# Tuning a helical minibinder against a peptidase A2 domain

An arginine on a target loop, with a glutamate just beyond it, sets opposite charges side by side in this binding site. The target is a peptidase A2 domain-containing protein from the Patescibacteria group, possibly just one domain of it. All structures and outcomes here come from computational prediction, and real binding may differ.

Target sequence: MNYPYQKDISGAHYPLIDLLISYKNNSTRLFSLVDSGASISIFRPEVALMLGLKIETGKKIEMGGVGGKISGYLHQLRLDIAGKILSAPVVFSHQYEVSFNLLGREEVFKHFQIIFEENKLQTRFEK

Starting binder, 86 residues: NEKEKLKKFRKLLRKMLDLAKEIRSSGKISDEDKKELKKLMKKLIKVAKSSKQSNKRKLFLRSFFKREGKIVGGEKFFKEYIEELQ

Computed backbone of the complex, before any changes:
């Protein structure tokens, strides 16, 4: 499946993709940066609210940052990416300040050949 | 009731997420966009303040508005609404 890069407000193009996330009987769509530098997916806390998921019920983990450590909570969730349904770990944190959702490597990248075609400004997800 | 307030809160959040995506894709924030964002923010603040979990909803919105402000390049425009949630 081909995903055109999307612009941020500055006009810079990024490999942002649309995906569906599900928890129990709830699902929501989100945009996420395809981030090969992230070992685990980290999504914005409003995604959890949309799913009816209490963030704190996940496994507590500590994440380091420039301003100090923040608390995150690990959940195993269903993702629909490029028409493939996956079960993958996702971190939520009430202290998350990054504007984009980050789609990380764990239980995601191994299911695809992910091709960044920078000269065409598109990302391909091949099986 | 609280279930209906939560449903309204989620619906408003979705509308704002969708609008912010459109603004980001267009590359600029118009006066019409500011008018619609203002309407959505006021409604979100009202629902948050009326909730039995008002303090949690206000803290959530402060963080949400900060992120959306960055997404749309409108941090100054969002600042007064973020301050209202103090």
């Amino acid at each position: 499946m081909n995903y055109p890069y999307q612009k941020d407000i500055s006009g810079a193009h990024y490999p942002l993709i649309d995906l569906l996330i599900s928890y129990k009987n709830n699902s929501t769509r989100l945009f996420s940066l395809v981030d090969s530098g992230a070992s685990i997916s980290i999504f914005r806390p409003e995604v959890a609210l949309m799913l009816g998921l209490k963030i704190e019920t996940g496994k507590k983990i500590e994440m380091g940052g420039v301003g100090g450590k923040i608390s995150g909570y690990l959940h195993q969730l269903r993702l629909d990416i490029a028409g493939k349904i996956l079960s993958a770990p996702v971190v939520f944190s009430h202290q998350y300040e990054v504007s984009f959702n980050l789609l990380g490597r764990e239980e995601v990248f191994k299911h695809f050949q992910i091709i960044f075609e920078e000269n065409k400004l598109q990302t391909r997800f091949e099986k | 009731n609280e279930k209906e307030k939560l449903k309204k809160f989620r619906k408003l959040l979705r509308k704002m997420l969708d609008l912010a995506k459109e603004i980001r894709s267009s590359g600029k924030i118009s006066d019409e966009d500011k008018k619609e964002l203002k309407k959505l923010m006021k409604k979100l603040i009202k629902v948050a303040k009326s909730s039995k979990q008002s303090n949690k909803r206000k803290l959530f919105l402060r963080s949400f508005f900060k992120r959306e402000g960055k997404i749309v390049g409108g941090e100054k425009f969002f600042k007064e609404y973020i301050e209202e949630l103090q």

The binder's first helix runs past the target's Leu49, Met50, Arg29 and Lys7. Its third helix faces the charged pair, Arg44 and Glu46, and the loop from Tyr96 to Phe100. Every substitution is in the binder, and each variant is compared with the incumbent, the best design so far.

## K56Y

K56Y is predicted to impair binding severely. Lys56, in the third helix, has no stable contact, whereas the tyrosine lies against the target's Phe31 and hydrogen-bonds to Asn101. However, the whole binder docks differently, so these contacts may come at the expense of the original fit.

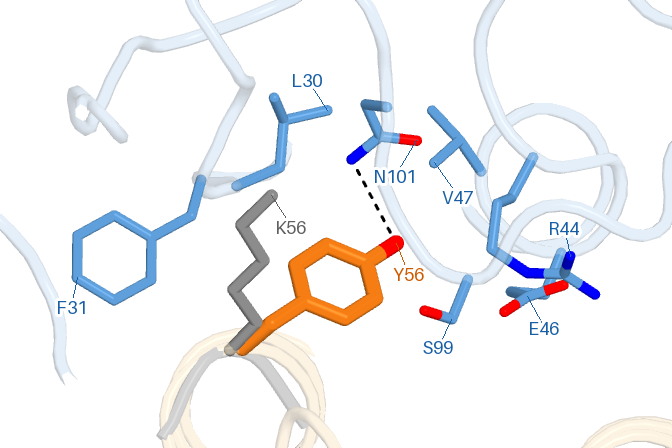
K56Y near target Phe31 and Asn101, with the old binder overlaid on the new pose, the old side chain gray, the new one orange and target residues blue. Only one of the repeated predictions is pictured each time, with dashes for its possible hydrogen bonds; the text follows the consensus of the predictions, so the two can differ.

## R57M/F64D

R57M/F64D is expected to be a far weaker binder. In the third helix, Arg57 only grazes the target's Leu49, while Phe64 rests against Glu46. The variant cannot be placed reliably. Aspartate at 64 would replace a broad ring with a negative charge beside that glutamate, a plausible cause, though R57M may contribute.

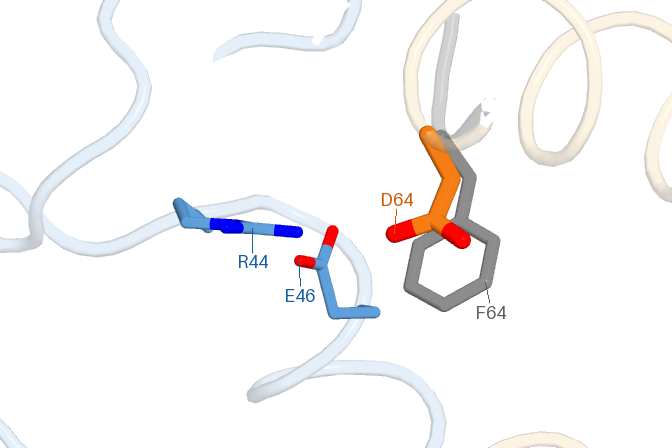
F64D beside target Arg44 and Glu46, with the variant overlaid on the earlier pose.

## R10W/I71Y

R10W/I71Y brings a large predicted loss. Arg10, in the first helix, hydrogen-bonds to the backbone of the target's Leu49 and leans on Met50; Ile71, in the third, sits against Ser99 and Phe100. With bulky aromatics at both positions, no dependable binding mode emerges. Either ring could crowd the interface.

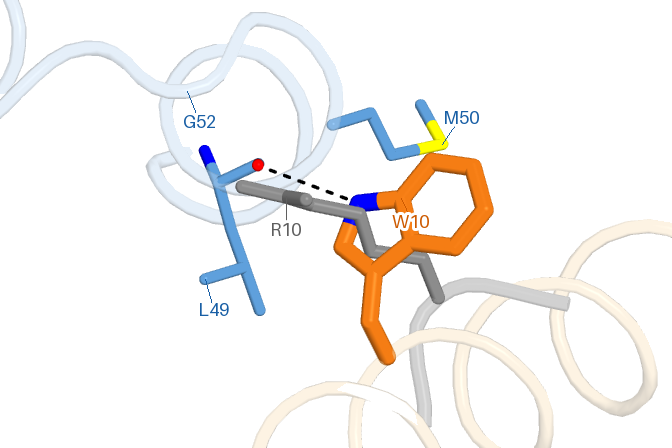
R10W near target Leu49, Met50 and Gly52.

## L59R

L59R is predicted to improve binding and becomes the incumbent. Neither leucine nor arginine at this third-helix position touches the target consistently, so contacts do not explain the gain. An indirect effect on the binder's helices is possible.

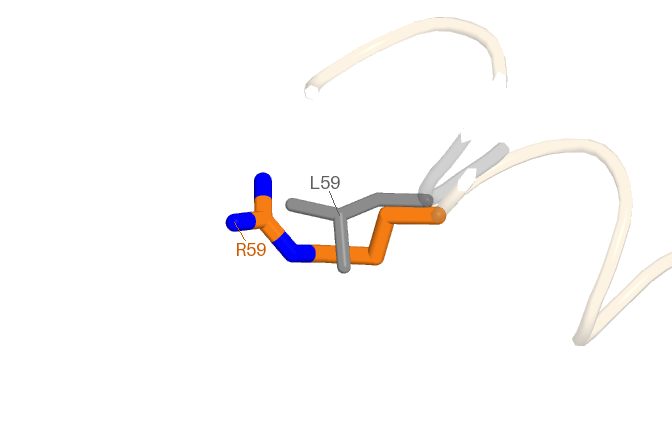
L59R, with no target residue close enough to be drawn.

## R10W/R24N

R10W/R24N is predicted to bind much more weakly, and its placement is uncertain. In the incumbent, Arg24 of the first helix hydrogen-bonds to the target's Gln6 and the Lys7 backbone, and touches Asp8 and Phe100. Asparagine is probably too short for that reach. With Arg10 also replaced, the helix may lose its hold at both ends.

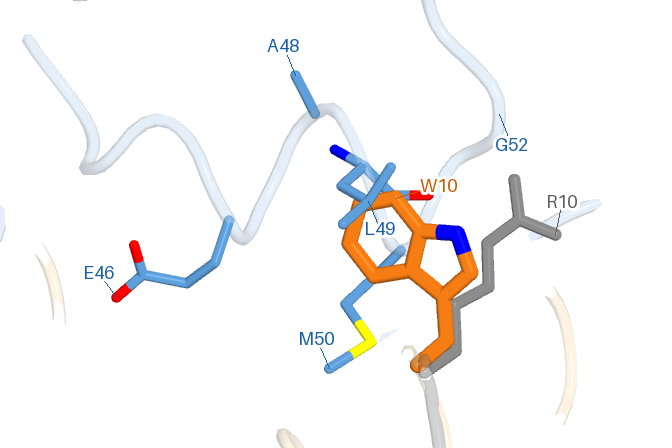
R10W near target Leu49 and Met50, with the variant overlaid on the earlier pose.

## E68Q

E68Q is predicted to be very harmful. Glu68, in the third helix, forms a salt bridge with the target's Arg44, despite lying near the like-charged Glu46. Glutamine keeps nearly the same shape but drops the charge, and the complex no longer has a well-defined arrangement. This lone substitution suggests that attraction to Arg44 outweighs any repulsion from Glu46.

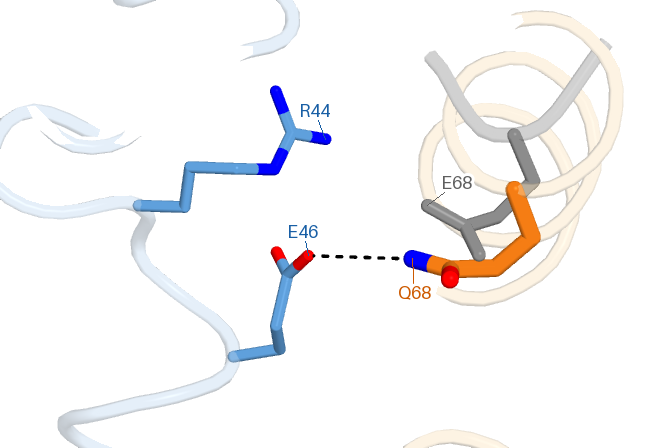
E68Q beside target Arg44 and Glu46.

## R67A/V72P

R67A/V72P is expected to weaken binding sharply, leaving the docking unresolved. Arg67 forms a salt bridge with the target's Glu46, hydrogen-bonds to the Tyr96 backbone, and nestles among Arg44, Pro45 and Glu97 to Ser99. Alanine cannot span that space. Val72 merely brushes the target's Ile9, but proline could distort the third helix, so both substitutions are suspect.

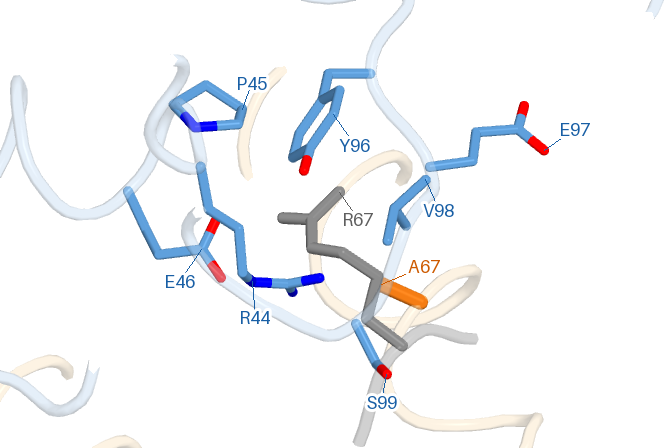
R67A among target Arg44, Glu46 and the loop from Tyr96 to Ser99.

## R10L/R67K

R10L/R67K also gives a large predicted loss, with no trustworthy model of the complex. Leucine at 10 cannot donate a side-chain hydrogen bond to the target's Leu49. Lysine at 67 keeps the charge but lacks arginine's flat guanidinium group, which may be needed to engage Glu46 and Tyr96 together. The two effects cannot be separated.

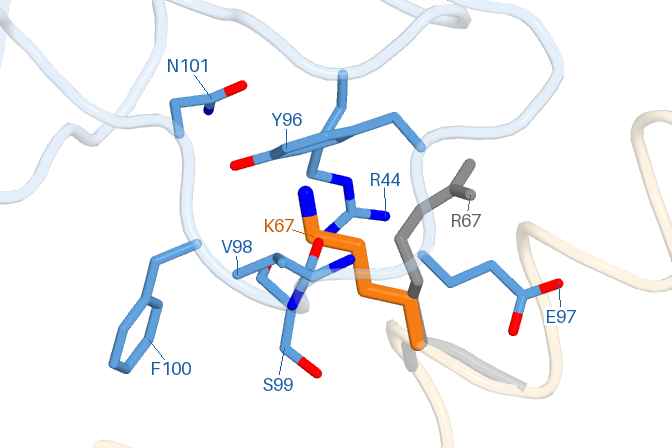
R67K near target Arg44 and Tyr96 to Asn101, with the variant overlaid on the earlier pose.

## S25R/K70E

S25R/K70E is predicted to impair binding. Ser25, in the first helix, skims the target's Gln6; arginine skims Gln6 and Phe31. In the third helix, Lys70 lightly touches the target's Ile9, Glu97 and Ser99, while glutamate hydrogen-bonds to Ser99. Meanwhile, the binder's Arg24 loses its bond to Gln6. That loss, or added negative charge near Glu97, may outweigh the new bond.

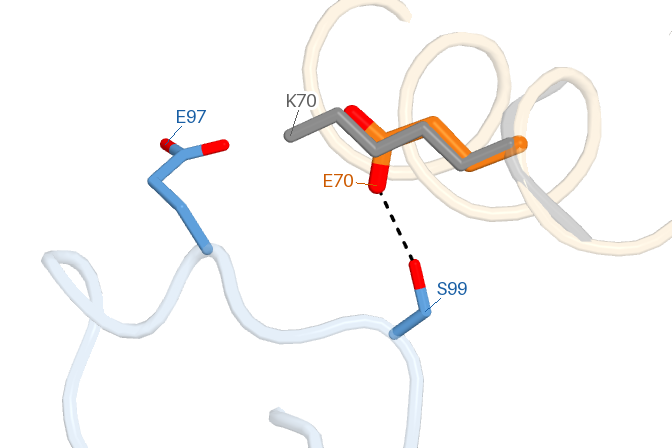
K70E beside target Glu97 and Ser99.

## D18E/K21R

D18E/K21R is expected to be a much weaker binder, although both first-helix substitutions preserve charge. The binder's Asp18 forms a salt bridge with the target's Arg29, which the longer glutamate does not keep. Arg21 reaches the target's Phe31, where Lys21 had no lasting contact in the incumbent.

Elsewhere, the binder's Arg14 loses its hydrogen bonds to Thr28 and the Arg29 backbone, and Arg24 releases Gln6. This polar network seems sensitive to side-chain geometry as well as charge.

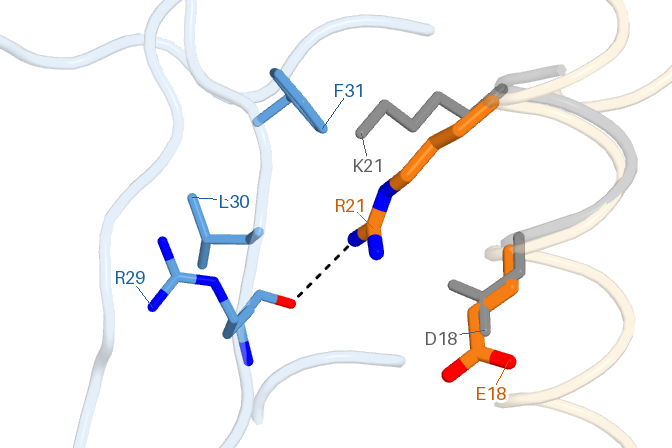
D18E/K21R near target Arg29, Leu30 and Phe31.

## R10E/L13Q

R10E/L13Q is predicted to bind far more weakly and yields no credible docking. Glutamate at 10 cannot donate a hydrogen bond to the backbone of the target's Leu49. One turn along, glutamine puts a polar group where Leu13 rested on Met50. Both seem poorly matched to this largely nonpolar patch.

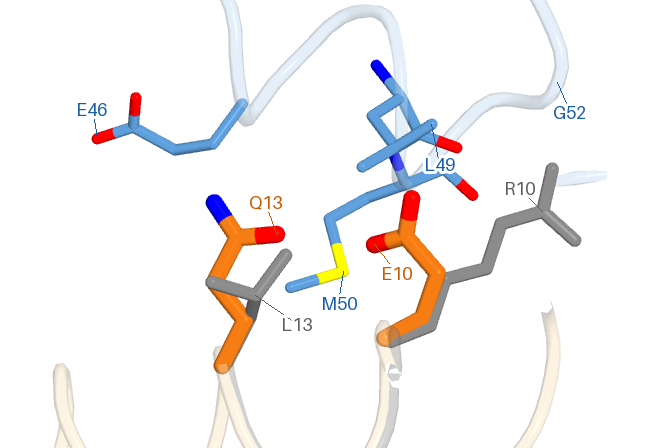
R10E/L13Q near target Glu46, Leu49 and Met50, with the variant overlaid on the earlier pose.

## K70R

K70R is predicted to be harmless but no real help, so the incumbent stays. Arginine turns lysine's glancing contacts into hydrogen bonds with the target's Ser99 and the Glu97 backbone. Such bonds may do little more than replace those the groups would make with water.

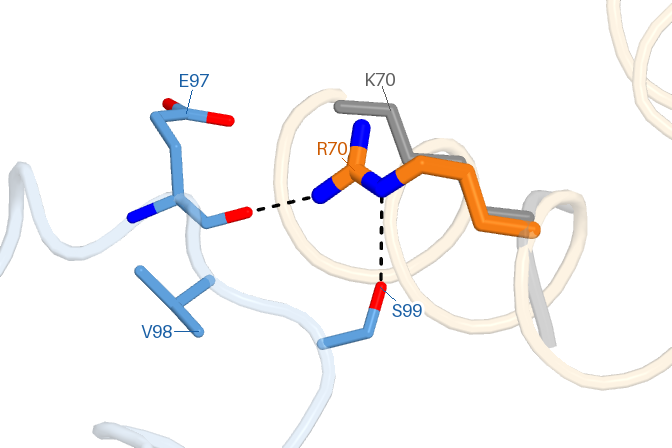
K70R beside target Glu97, Val98 and Ser99.

## F60A/G73R

F60A/G73R is predicted to be strongly harmful. Phe60, in the third helix, covers the target's Pro45, Glu46 and Leu49, contacts that alanine gives up. Gly73, in a loop, scarcely meets the target's Ile9, while arginine lies against Ile9 and Ser10. The binder's Leu17 gains contact with Met50, but Arg24 loses its bonds to Gln6 and Lys7. Removing the ring is a likely cost, though replacing a flexible glycine could also matter.

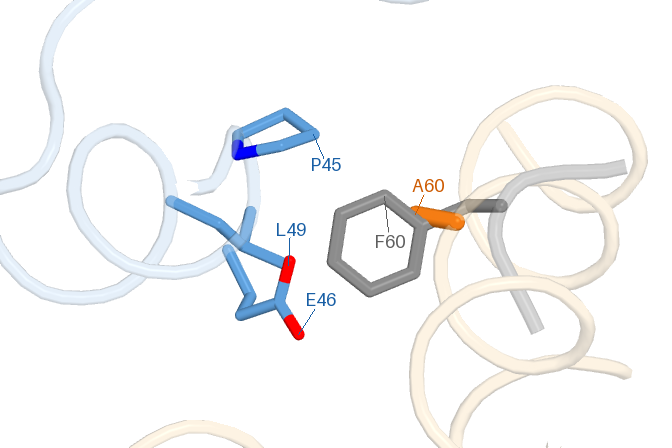
F60A facing target Pro45, Glu46 and Leu49.

## R10V/K21F

R10V/K21F carries a steep predicted loss. Val10 touches the target's Leu49 and Met50 but lacks arginine's backbone hydrogen bond. Phe21 gains contact with the target's Phe31, and the binder's Leu17 with Met50, while Arg24 loses its bond to Gln6. The added nonpolar contact apparently fails to compensate for the lost polar ones.

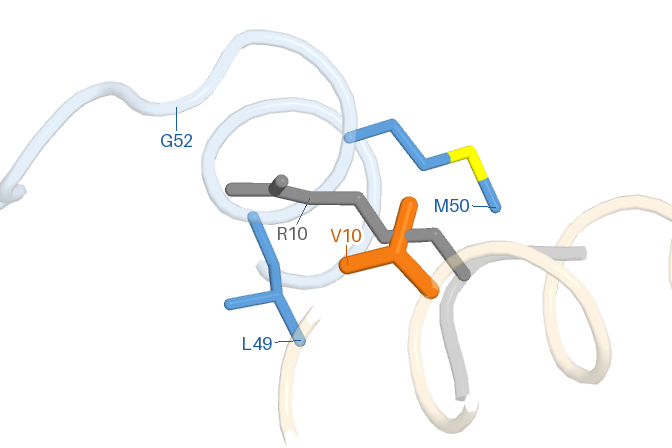
R10V near target Leu49, Met50 and Gly52.

## R10K/S25Q

R10K/S25Q is predicted to bind more tightly and becomes the incumbent, retaining L59R. Lys10 keeps the hydrogen bond to the backbone of the target's Leu49, and its chain lies along Leu49 as well as Met50. Gln25 makes only faint contact with Gln6 and Lys7, but glutamine generally favors a helix more than serine does. Either substitution could account for the gain.

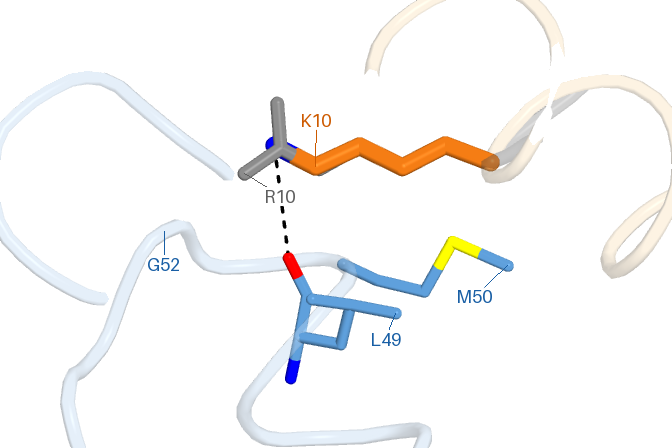
R10K near target Leu49, Met50 and Gly52.

## I71L

I71L leaves predicted binding essentially unchanged and is not kept. Isoleucine and leucine both rest against the target's Phe31, Ser99 and Phe100, suggesting that this patch accepts either branching pattern in a nonpolar side chain of this size.

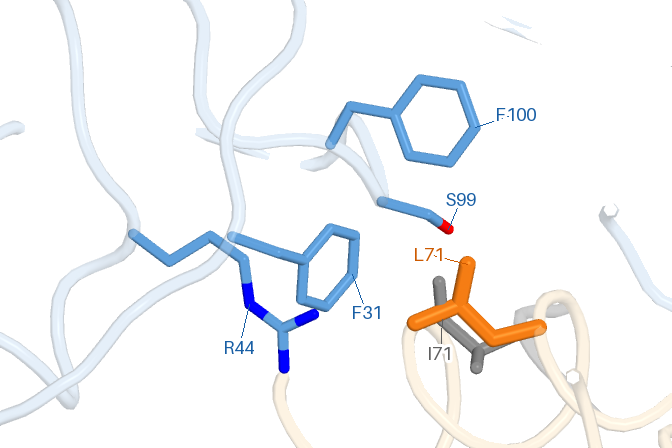
I71L among target Phe31, Ser99 and Phe100.

## S63T

S63T is predicted to be neutral, and the incumbent stands. Ser63, in the third helix, grazes the target's His94, and threonine grazes Glu97 too. The extra methyl group probably buries too little surface to matter.

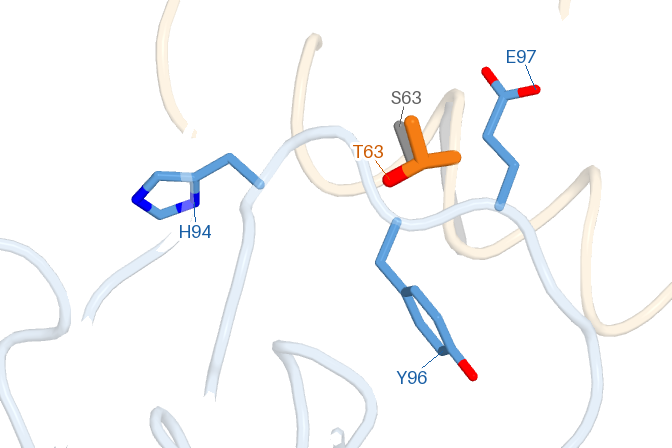
S63T near target His94, Tyr96 and Glu97.

## The final design

The best design overall is R10K/S25Q/L59R. It is expected to be a stronger binder than the start, and its interface is modelled with confidence.

Final sequence: NEKEKLKKFKKLLRKMLDLAKEIRQSGKISDEDKKELKKLMKKLIKVAKSSKQSNKRKRFLRSFFKREGKIVGGEKFFKEYIEELQ

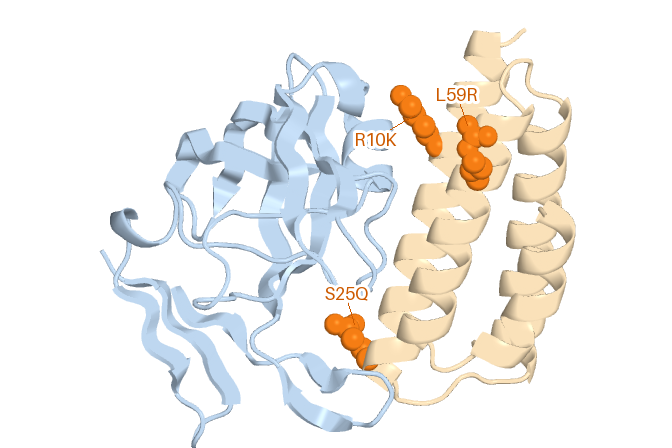
The final complex, with the target pale blue, the binder pale orange and the R10K/S25Q/L59R side chains as orange spheres.

## What this target wants

The predictions favor complementary charges opposite the target's Arg44 and Glu46. Glutamate at binder position 68 has the clearest support, since neutralizing it alone brings a large predicted loss. Arginine at 67 partners Glu46 while reaching the Tyr96 backbone, though it was only ever replaced alongside other residues.

Around the target's Pro45, Leu49 and Met50, the favored designs keep the binder's Phe9, Leu13, Phe60 and Phe64, with a long, positive hydrogen-bond donor at 10. Isoleucine or leucine at 71 suits the target's Phe31 and Phe100. Along the first helix, Arg14 and Arg24 bond to the target's strands, and in the final model Lys21 forms a salt bridge with the target's Asp18. Arg59 is favored for reasons the contacts leave open, while positions 63 and 70 tolerate the conservative substitutions tried.

The predictions argue against removing the charge at 68, trading established hydrogen bonds for nonpolar bulk, and adding contacts that shift the binder or loosen Arg14 and Arg24.